# Fitting an antibody Fv to the strands and loops of a cupin

The surface this antibody Fv covers is a patch of β-strands and neighboring loops on a cupin type-2 domain-containing protein from Halothiobacillus diazotrophicus. It mixes exposed hydrophobic side chains with aspartates, glutamines and arginines. All structures and binding effects here come from a prediction model, with nothing measured at the bench.

Target sequence: MPDRQSYLNHRMEAETIDHGNGIIERCLMVPERHAITHCRLTELVIEPDRIANWPEGATDSERIWHVIDGAGLMTRDTDQFAIVPGDVIHIARGIAHQVHSRGQRPLQLLCVTCPTGDQPAAPSASSPN

Starting Fv: VH: EVKLLESGPGLVAPSESLSITCTISGFSVTGAIISWIRQPPGKGLEWLGVIIGEDQKFFNSLFKSRLSITRDNSKSQVFLEMDSLQTDDTAMYYCAKEDEETYSLYWGQGTSVTVSS VL: EIVMTQSPKFMSTSIGDRVNITCKATQNVRNLLTWYQQKPGQSPQALIFLASKRETGVPARFTGSGSGTDFTLTINNVKSEDLADYFCLQFSYVEETFGSGTKLEIK

This is the structural model for those sequences.
Amino acid sequence: MPDRQSYLNHRMEAETIDHGNGIIERCLMVPERHAITHCRLTELVIEPDRIANWPEGATDSERIWHVIDGAGLMTRDTDQFAIVPGDVIHIARGIAHQVHSRGQRPLQLLCVTCPTGDQPAAPSASSPN
Amino acid sequence: EVKLLESGPGLVAPSESLSITCTISGFSVTGAIISWIRQPPGKGLEWLGVIIGEDQKFFNSLFKSRLSITRDNSKSQVFLEMDSLQTDDTAMYYCAKEDEETYSLYWGQGTSVTVSS
Amino acid sequence: EIVMTQSPKFMSTSIGDRVNITCKATQNVRNLLTWYQQKPGQSPQALIFLASKRETGVPARFTGSGSGTDFTLTINNVKSEDLADYFCLQFSYVEETFGSGTKLEIK
């Protein structure tokens, strides 16, 4: 009998990774603990004025970010743009990206990370800065 | 009540520098997003730049080499500096705060700067 | 750079009329566009945020529409206090740009 916790979670009960510098990541649905096999679903929360940075991108995966709350200034490769709640951003494998949490509320992102080859879903391709 | 008040030199000679102070009350300047905009007489609005957080600054590419924006949190002030002024830099200069929910700018009253010999 | 072109540049209208002011972007700015009103001798004030939402205290006769590259500010039932310059602002990219502006005069 599959354990319900393998397919049902709540963000407030989720395992949390503290990346330091005001950046936390909640493991909402991840292969290490849940029934998902090909992708990771996490929540990234970035405190005001903090920067999360992936200067080489994710070598083996692509990402989708969905902005839930707060605002940010994103750099994707060489393109810089504002992100606000409701925005969805695709980040292809190997694309450098960063986000600056702007304003006085934390930036809250729903993050999907999917491998682009035969390898299992990796943890974050790198810790933000 | 949110207030922004610009204070500048009024009259500046050509080739000199401009320094404008934005004095802020009614909100914390720390972490606030402050933009600078100018309006030449009888003309439209020109976005000059923005300071975001402690160190992030972005400028209009046409003016970038001449502009500086700094912040003093202890005085609740933001500063605009512009070098090598010419007569076409004559304008009303504004600072403005971005609202966190609407992203709309809340503007100061402006300060007039005339560049004339 | 994203250029924002407003039309018309000038408009003379009568009280009670319906006015449309357009703003066209050279690139897609999503709905990250704000309309500002600047009455004579005053600083600009926001009317419409996120392309279509009215700011608090703005009369319902002001409406905004559009997304992407084409935006419209509509003023229904124009009143004498609507004499102003109107500007759009895109903030989709780090370098923000104002529209060229529209001066509205009341006959």
């Amino acid at each position: 009998m599959p354990d319900r916790q393998s397919y049902l979670n709540h963000r407030m009960e989720a395992e949390t990774i503290d990346h330091g510098n005001g950046i936390i990541e909640r493991c909402l649905m991840v292969p290490e603990r849940h029934a998902i096999t090909h992708c990771r679903l996490t929540e990234l929360v970035i405190e005001p004025d903090r920067i999360a940075n992936w200067p080489e991108g994710a070598t083996d995966s692509e990402r989708i970010w969905h902005v839930i709350d707060g605002a940010g200034l994103m750099t994707r490769d060489t393109d810089q743009f504002a992100i606000v709640p409701g925005d969805v951003i695709h980040i292809a494998r190997g694309i450098a990206h960063q986000v600056h949490s702007r304003g006085q509320r934390p930036l809250q992102l729903l993050c999907v990370t999917c491998p682009t080859g035969d390898q299992p879903a990796a943890p974050s391709a790198s810790s933000p800065n | 009540e949110v207030k922004l008040l610009e204070s500048g030199p009024g009259l500046v000679a050509p080739s000199e520098s401009l320094s404008i102070t934005c004095t802020i009350s009614g909100f914390s300047v720390t972490g606030a997003i402050i933009s600078w905009i100018r309006q030449p007489p009888g003309k439209g609005l020109e976005w000059l730049g923005v300071i975001i957080g402690e160190d992030q600054k972005f400028f209009n590419s046409l003016f970038k080499s001449r502009l500086s924006i700094t912040r003093d949190n202890s005085k609740s002030q933001v500063f605009l500096e512009m070098d090598s002024l010419q007569t076409d830099d004559t304008a009303m200069y504004y600072c403005a705060k971005e609202d966190e929910e609407t992203y709309s700018l809340y503007w100061g009253q402006g300060t007039s700067v005339t560049v004339s010999s | 750079e994203i250029v924002m072109t407003q039309s018309p540049k000038f408009m003379s209208t009568s009280i009670g009329d319906r006015v449309n002011i357009t703003c066209k972007a050279t690139q897609n700015v999503r709905n990250l566009l704000t309309w500002y009103q600047q009455k004579p001798g005053q600083s600009p004030q926001a009317l419409i945020f996120l392309a279509s939402k009215r700011e608090t205290g703005v009369p319902a006769r002001f409406t905004g529409s559009g997304s992407g590259t084409d935006f419209t500010l509509t003023i229904n039932n124009v009143k004498s206090e609507d004499l102003a310059d109107y500007f759009c602002l895109q903030f989709s990219y780090v370098e923000e740009t104002f529209g060229s502006g529209t001066k509205l005069e009341i006959k």

HC and LC mark the binder's heavy and light chains, and residues without a chain label belong to the target. Numbering runs sequentially along each chain. Each mutant is compared with the parent sequence, meaning the best design so far.

## The heavy-chain loops

The first mutant combines HC F58->L with HC E98->Q and is less likely to bind, by the model. In the parent sequence, HC F58 in CDR-H2 rests against L73, and HC E98 in CDR-H3 forms a salt bridge with R102. The mutant cannot be placed reliably. Shrinking the hydrophobic side chain or neutralizing the acid could each be responsible.

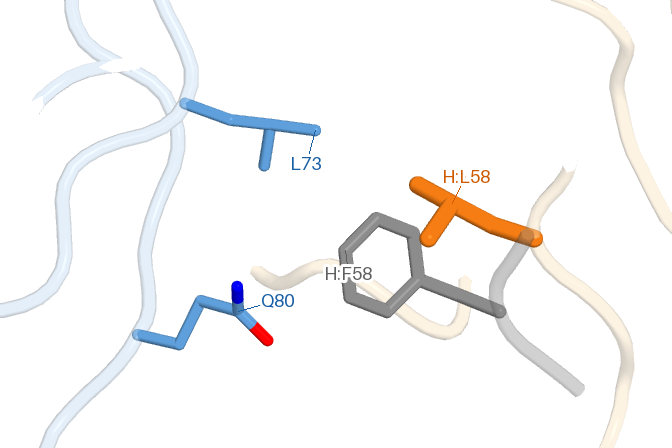
HC F58->L near L73 and Q80, with the old side chain gray, the new one orange and target residues blue. In every panel, a dashed line is a polar contact in that particular model; the text follows the consensus of the predictions, so the two can differ.

HC E54->Y, in CDR-H2, also lowers the modelled chance of binding. The glutamate puts a negative charge close to D49, but its backbone hydrogen bonds to that same residue. Tyrosine removes the like-charge pairing yet gives no dependable pose, perhaps because the ring is hard to accommodate.

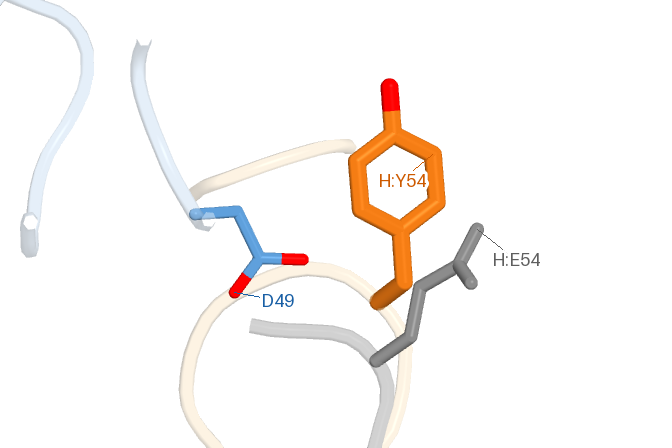
HC E54->Y beside target D49.

With HC E100->K and HC E101->D in CDR-H3, the model finds binding about as likely as before. The lysine keeps the packing against G103 and Q104 and adds a salt bridge to D49, while the aspartate only grazes Q104. Some new packing appears elsewhere, but HC I33 leaves R102, and backbone hydrogen bonds from HC T30 to Q104 and HC E54 to D49 disappear. Gains and losses may cancel, and neither substitution is kept.

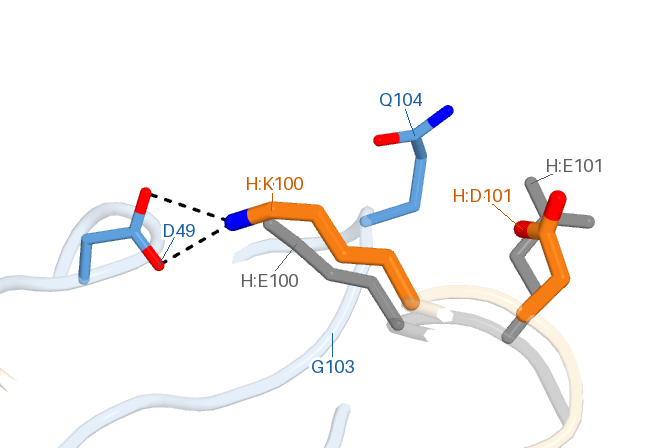
HC E100->K and HC E101->D near D49, G103 and Q104, with the old binder overlaid on the new pose.

## The light chain along the strands

LC Y93->E, in CDR-L3, leaves the predicted likelihood of binding essentially unchanged and is not carried forward. The tyrosine lies against F81, whereas glutamate just brushes Q80. Elsewhere, HC E101 gains a salt bridge to R105 and HC I52 loses its packing against H100. The aromatic contact seems replaceable.

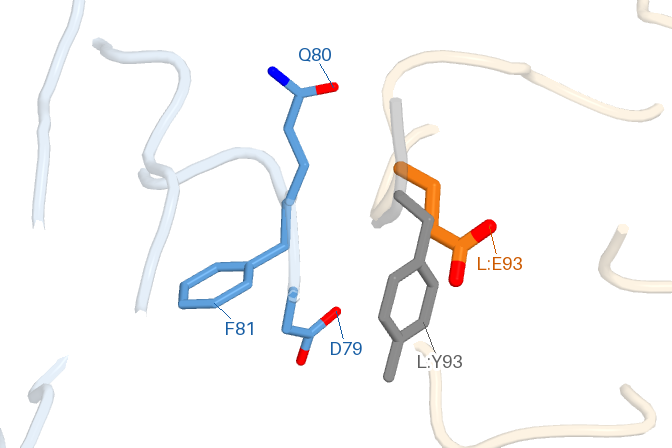
LC Y93->E with target D79, Q80 and F81.

LC L32->I, in CDR-L1, makes the Fv much less likely to bind, by the model. Leucine makes only glancing contact with A82 and V84, yet the mutant has no reliable placement. Those contacts do not explain so large an effect.

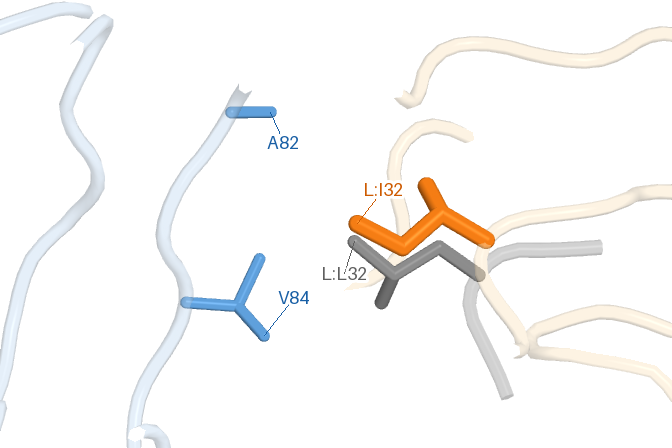
LC L32->I next to A82 and V84.

With LC L32->Y, predicted binding is again far less likely, and the pose is uncertain. Since both a β-branched isomer and a larger aromatic fare badly, the space beside A82 and V84 may suit leucine's particular shape.

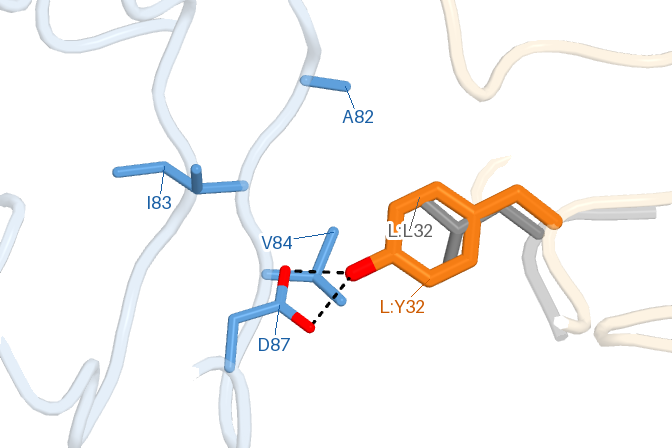
LC L32->Y near A82, I83, V84 and D87.

The model rates LC V94->I, in CDR-L3, less likely to bind. Valine sits against both L73 and Q80, while isoleucine retains only L73. The extra carbon plausibly disturbs a close fit, so a larger hydrophobe need not pack better.

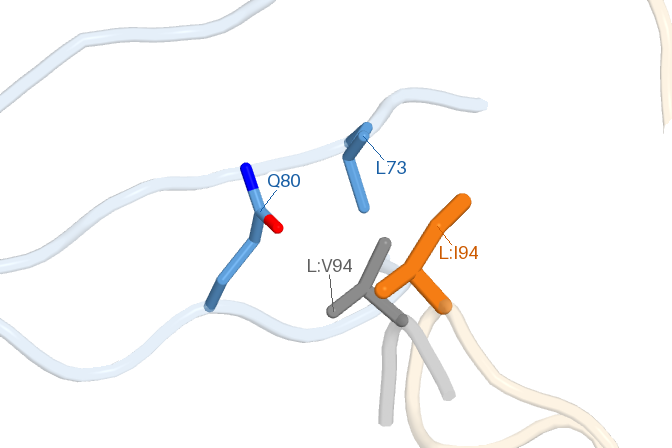
LC V94->I with L73 and Q80.

## Heavy-chain contacts around D49, V84 and Q104

HC G53->N, in CDR-H2, sharply reduces the modelled likelihood of binding. The glycine barely reaches D49, and no trustworthy pose emerges with asparagine. Glycine may be needed for its small size or for backbone angles that other residues adopt poorly.

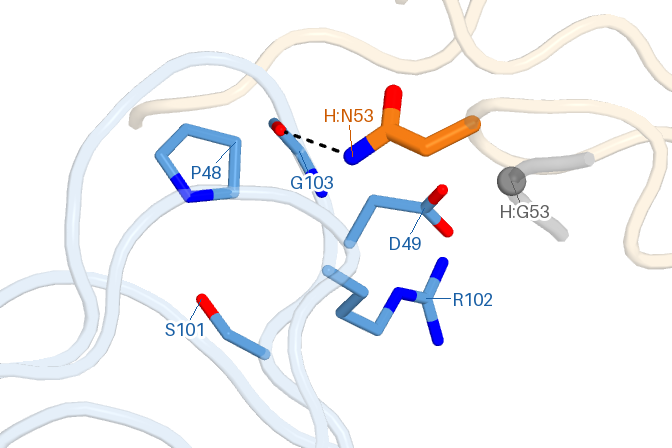
HC G53->N among P48, D49, S101, R102 and G103.

Pairing HC G53->A with HC Y103->F in CDR-H3 gives a mutant the model considers less likely to bind. Alanine now packs against D49, phenylalanine keeps the V84 contact and adds A71, and HC E54 meets I51 but loses its backbone hydrogen bond to D49. Despite the added packing, losing the glycine, the tyrosine hydroxyl or both appears costly.

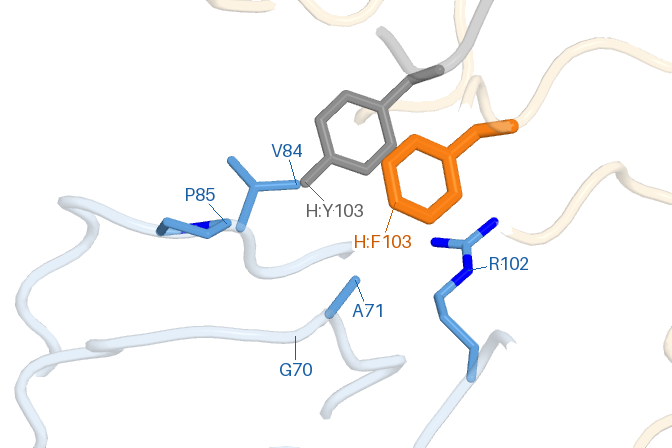
HC Y103->F near A71, V84 and R102.

Binding is also predicted to be less likely with HC E100->T. Glutamate lies along G103 and Q104 and hydrogen bonds to the backbone of Q104 and R105. The short, branched threonine may lack the reach for this loop, though its pose is too uncertain to tell.

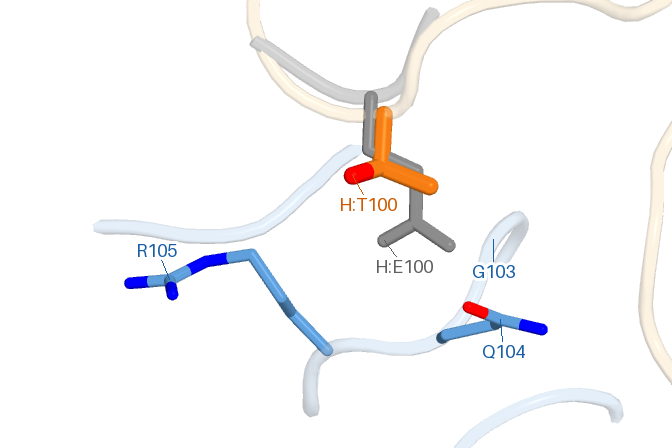
HC E100->T beside G103, Q104 and R105.

HC G53->S together with LC S92->A, in CDR-L3, lowers the computed chance of binding. The light-chain hydrogen bond to A82 survives, as it joins backbone to backbone. The new serine hydrogen bonds to D49 and HC E101 pairs with R105, but the HC E54 bond to D49 and the HC I52 packing against H100 are lost. Every mutant replacing HC G53 has fared worse, which casts suspicion on that substitution without isolating it here.

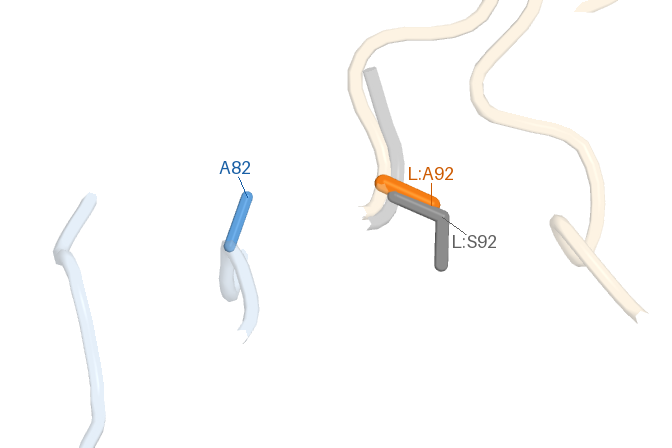
LC S92->A opposite target A82.

HC Y103->N is far less likely to bind, by the model. Tyrosine covers V84, whereas the asparagine mutant cannot be docked with confidence. A small polar amide is probably a poor replacement for a ring on this hydrophobic spot.

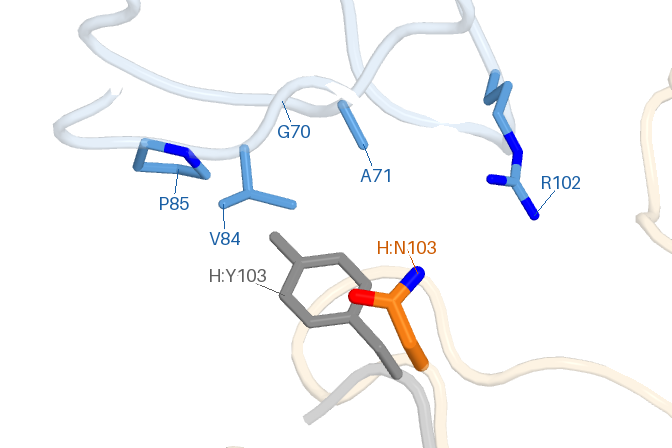
HC Y103->N near A71, V84 and R102.

Combining HC E101->Q with HC Y103->R cuts the predicted likelihood of binding steeply. In the parent sequence, HC E101 only skims R105, and the mutant yields no reliable contacts to compare. Losing the ring over V84 would fit the asparagine result, although the glutamine may contribute.

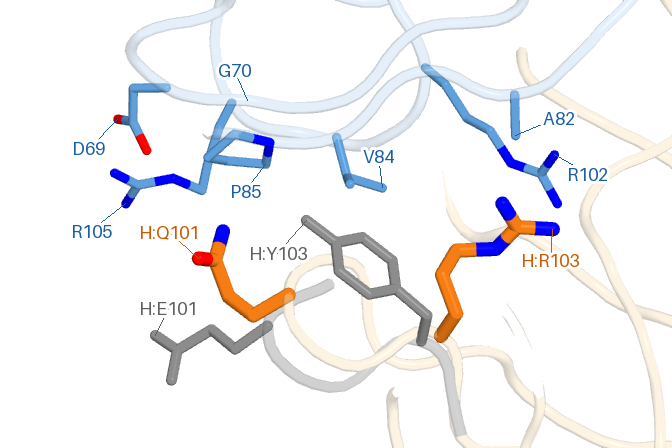
HC Y103->R and HC E101->Q with D69, V84, R102 and R105.

HC G31->S, in CDR-H1, comes out of the model less likely to bind. Glycine lightly touches G103 and Q104, and serine leaves the pose unresolved. Even a small side chain may crowd the target loop or alter the CDR backbone. The parent sequence is still the starting Fv.

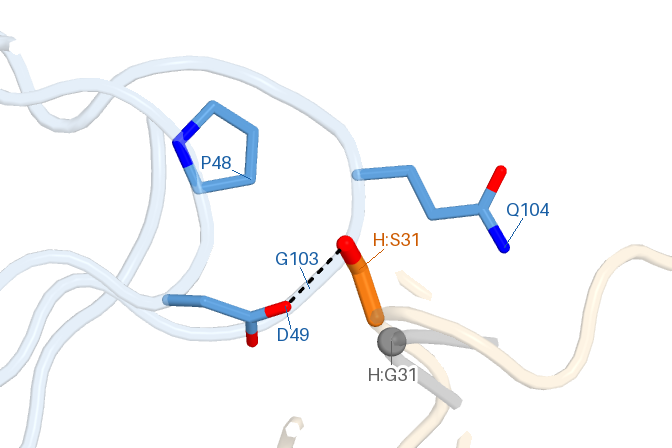
HC G31->S near P48, D49, G103 and Q104.

## The L73 and R102 patch and the surrounding aspartates

HC I33->W in CDR-H1, together with LC Y93->R, makes binding more likely, by the model. Isoleucine packs only against R102, while the broad tryptophan ring spans R102 and L73. The arginine trades tyrosine's F81 contact for a salt bridge with D79.

Elsewhere, HC Y103 settles against R102 and LC R30 against D87, while the HC T30 and HC E54 backbone hydrogen bonds and the HC Q56 packing against H100 are lost. Wider hydrophobic coverage and charge pairing are both plausible causes, and this mutant cannot separate them. Both substitutions enter the parent sequence.

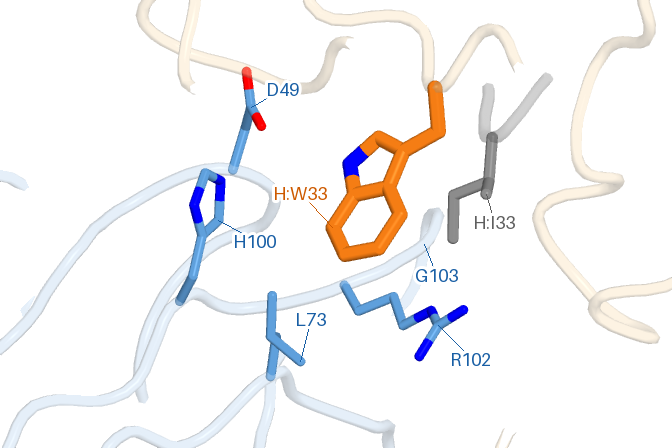
HC I33->W with L73, H100 and R102.

On this parent sequence, HC E100->K makes the Fv much more likely to bind, by the model, and is kept. Lysine preserves the packing along G103 and Q104 and adds a salt bridge to D49, while HC Q56 gains a hydrogen bond to Q98. A long side chain with a positive tip suits a loop bordered by an acid.

The same substitution made little difference earlier, alongside HC E101->D. One possible reason is that the current parent sequence already lacks the HC T30 and HC E54 hydrogen bonds lost on that occasion, so the salt bridge costs less. Alternatively, the aspartate may have masked a benefit.

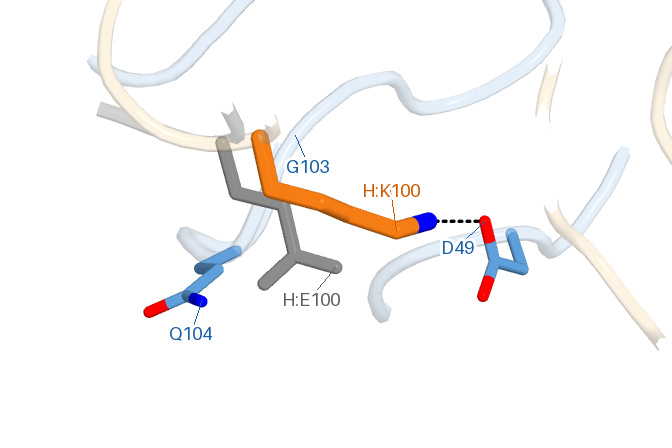
HC E100->K with D49, G103 and Q104.

## The whole interface

The best design carries HC I33->W, HC E100->K and LC Y93->R. It has a confidently predicted interface and, by the model, is far more likely to bind than the starting Fv.

Final Fv: VH: EVKLLESGPGLVAPSESLSITCTISGFSVTGAWISWIRQPPGKGLEWLGVIIGEDQKFFNSLFKSRLSITRDNSKSQVFLEMDSLQTDDTAMYYCAKEDKETYSLYWGQGTSVTVSS VL: EIVMTQSPKFMSTSIGDRVNITCKATQNVRNLLTWYQQKPGQSPQALIFLASKRETGVPARFTGSGSGTDFTLTINNVKSEDLADYFCLQFSRVEETFGSGTKLEIK

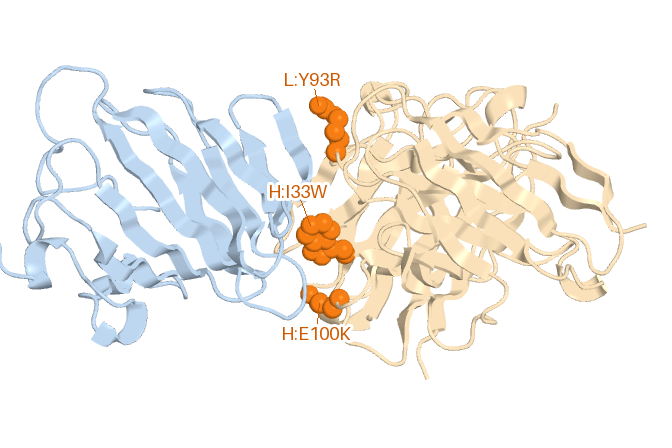
The final complex, with the target pale blue, the binder pale orange and side chains that differ from the start as orange spheres.

The predictions favor a binder that meets the target's charges with opposite ones: HC K100 for D49, LC R93 for D79, LC R30 for D87 and HC E98 for R102. They also favor aromatic coverage, with HC W33 over L73, H100 and R102, HC F58 against L73 and Q80, and HC Y103 against A71 and R102. Closely fitting aliphatic residues, LC L32 on V84 and LC V94 on L73 and Q80, add to the packing. Hydrogen bonds come from the HC Q56 amide and the CDR-L3 backbone.

The model argues against adding side chains at HC G31 or HC G53, reshaping LC L32 or LC V94, putting tyrosine in place of HC E54, shortening HC position 100 to threonine, or exchanging the HC Y103 ring for a polar or charged side chain. On this surface, even a residue that hardly touches the target may need to keep its shape.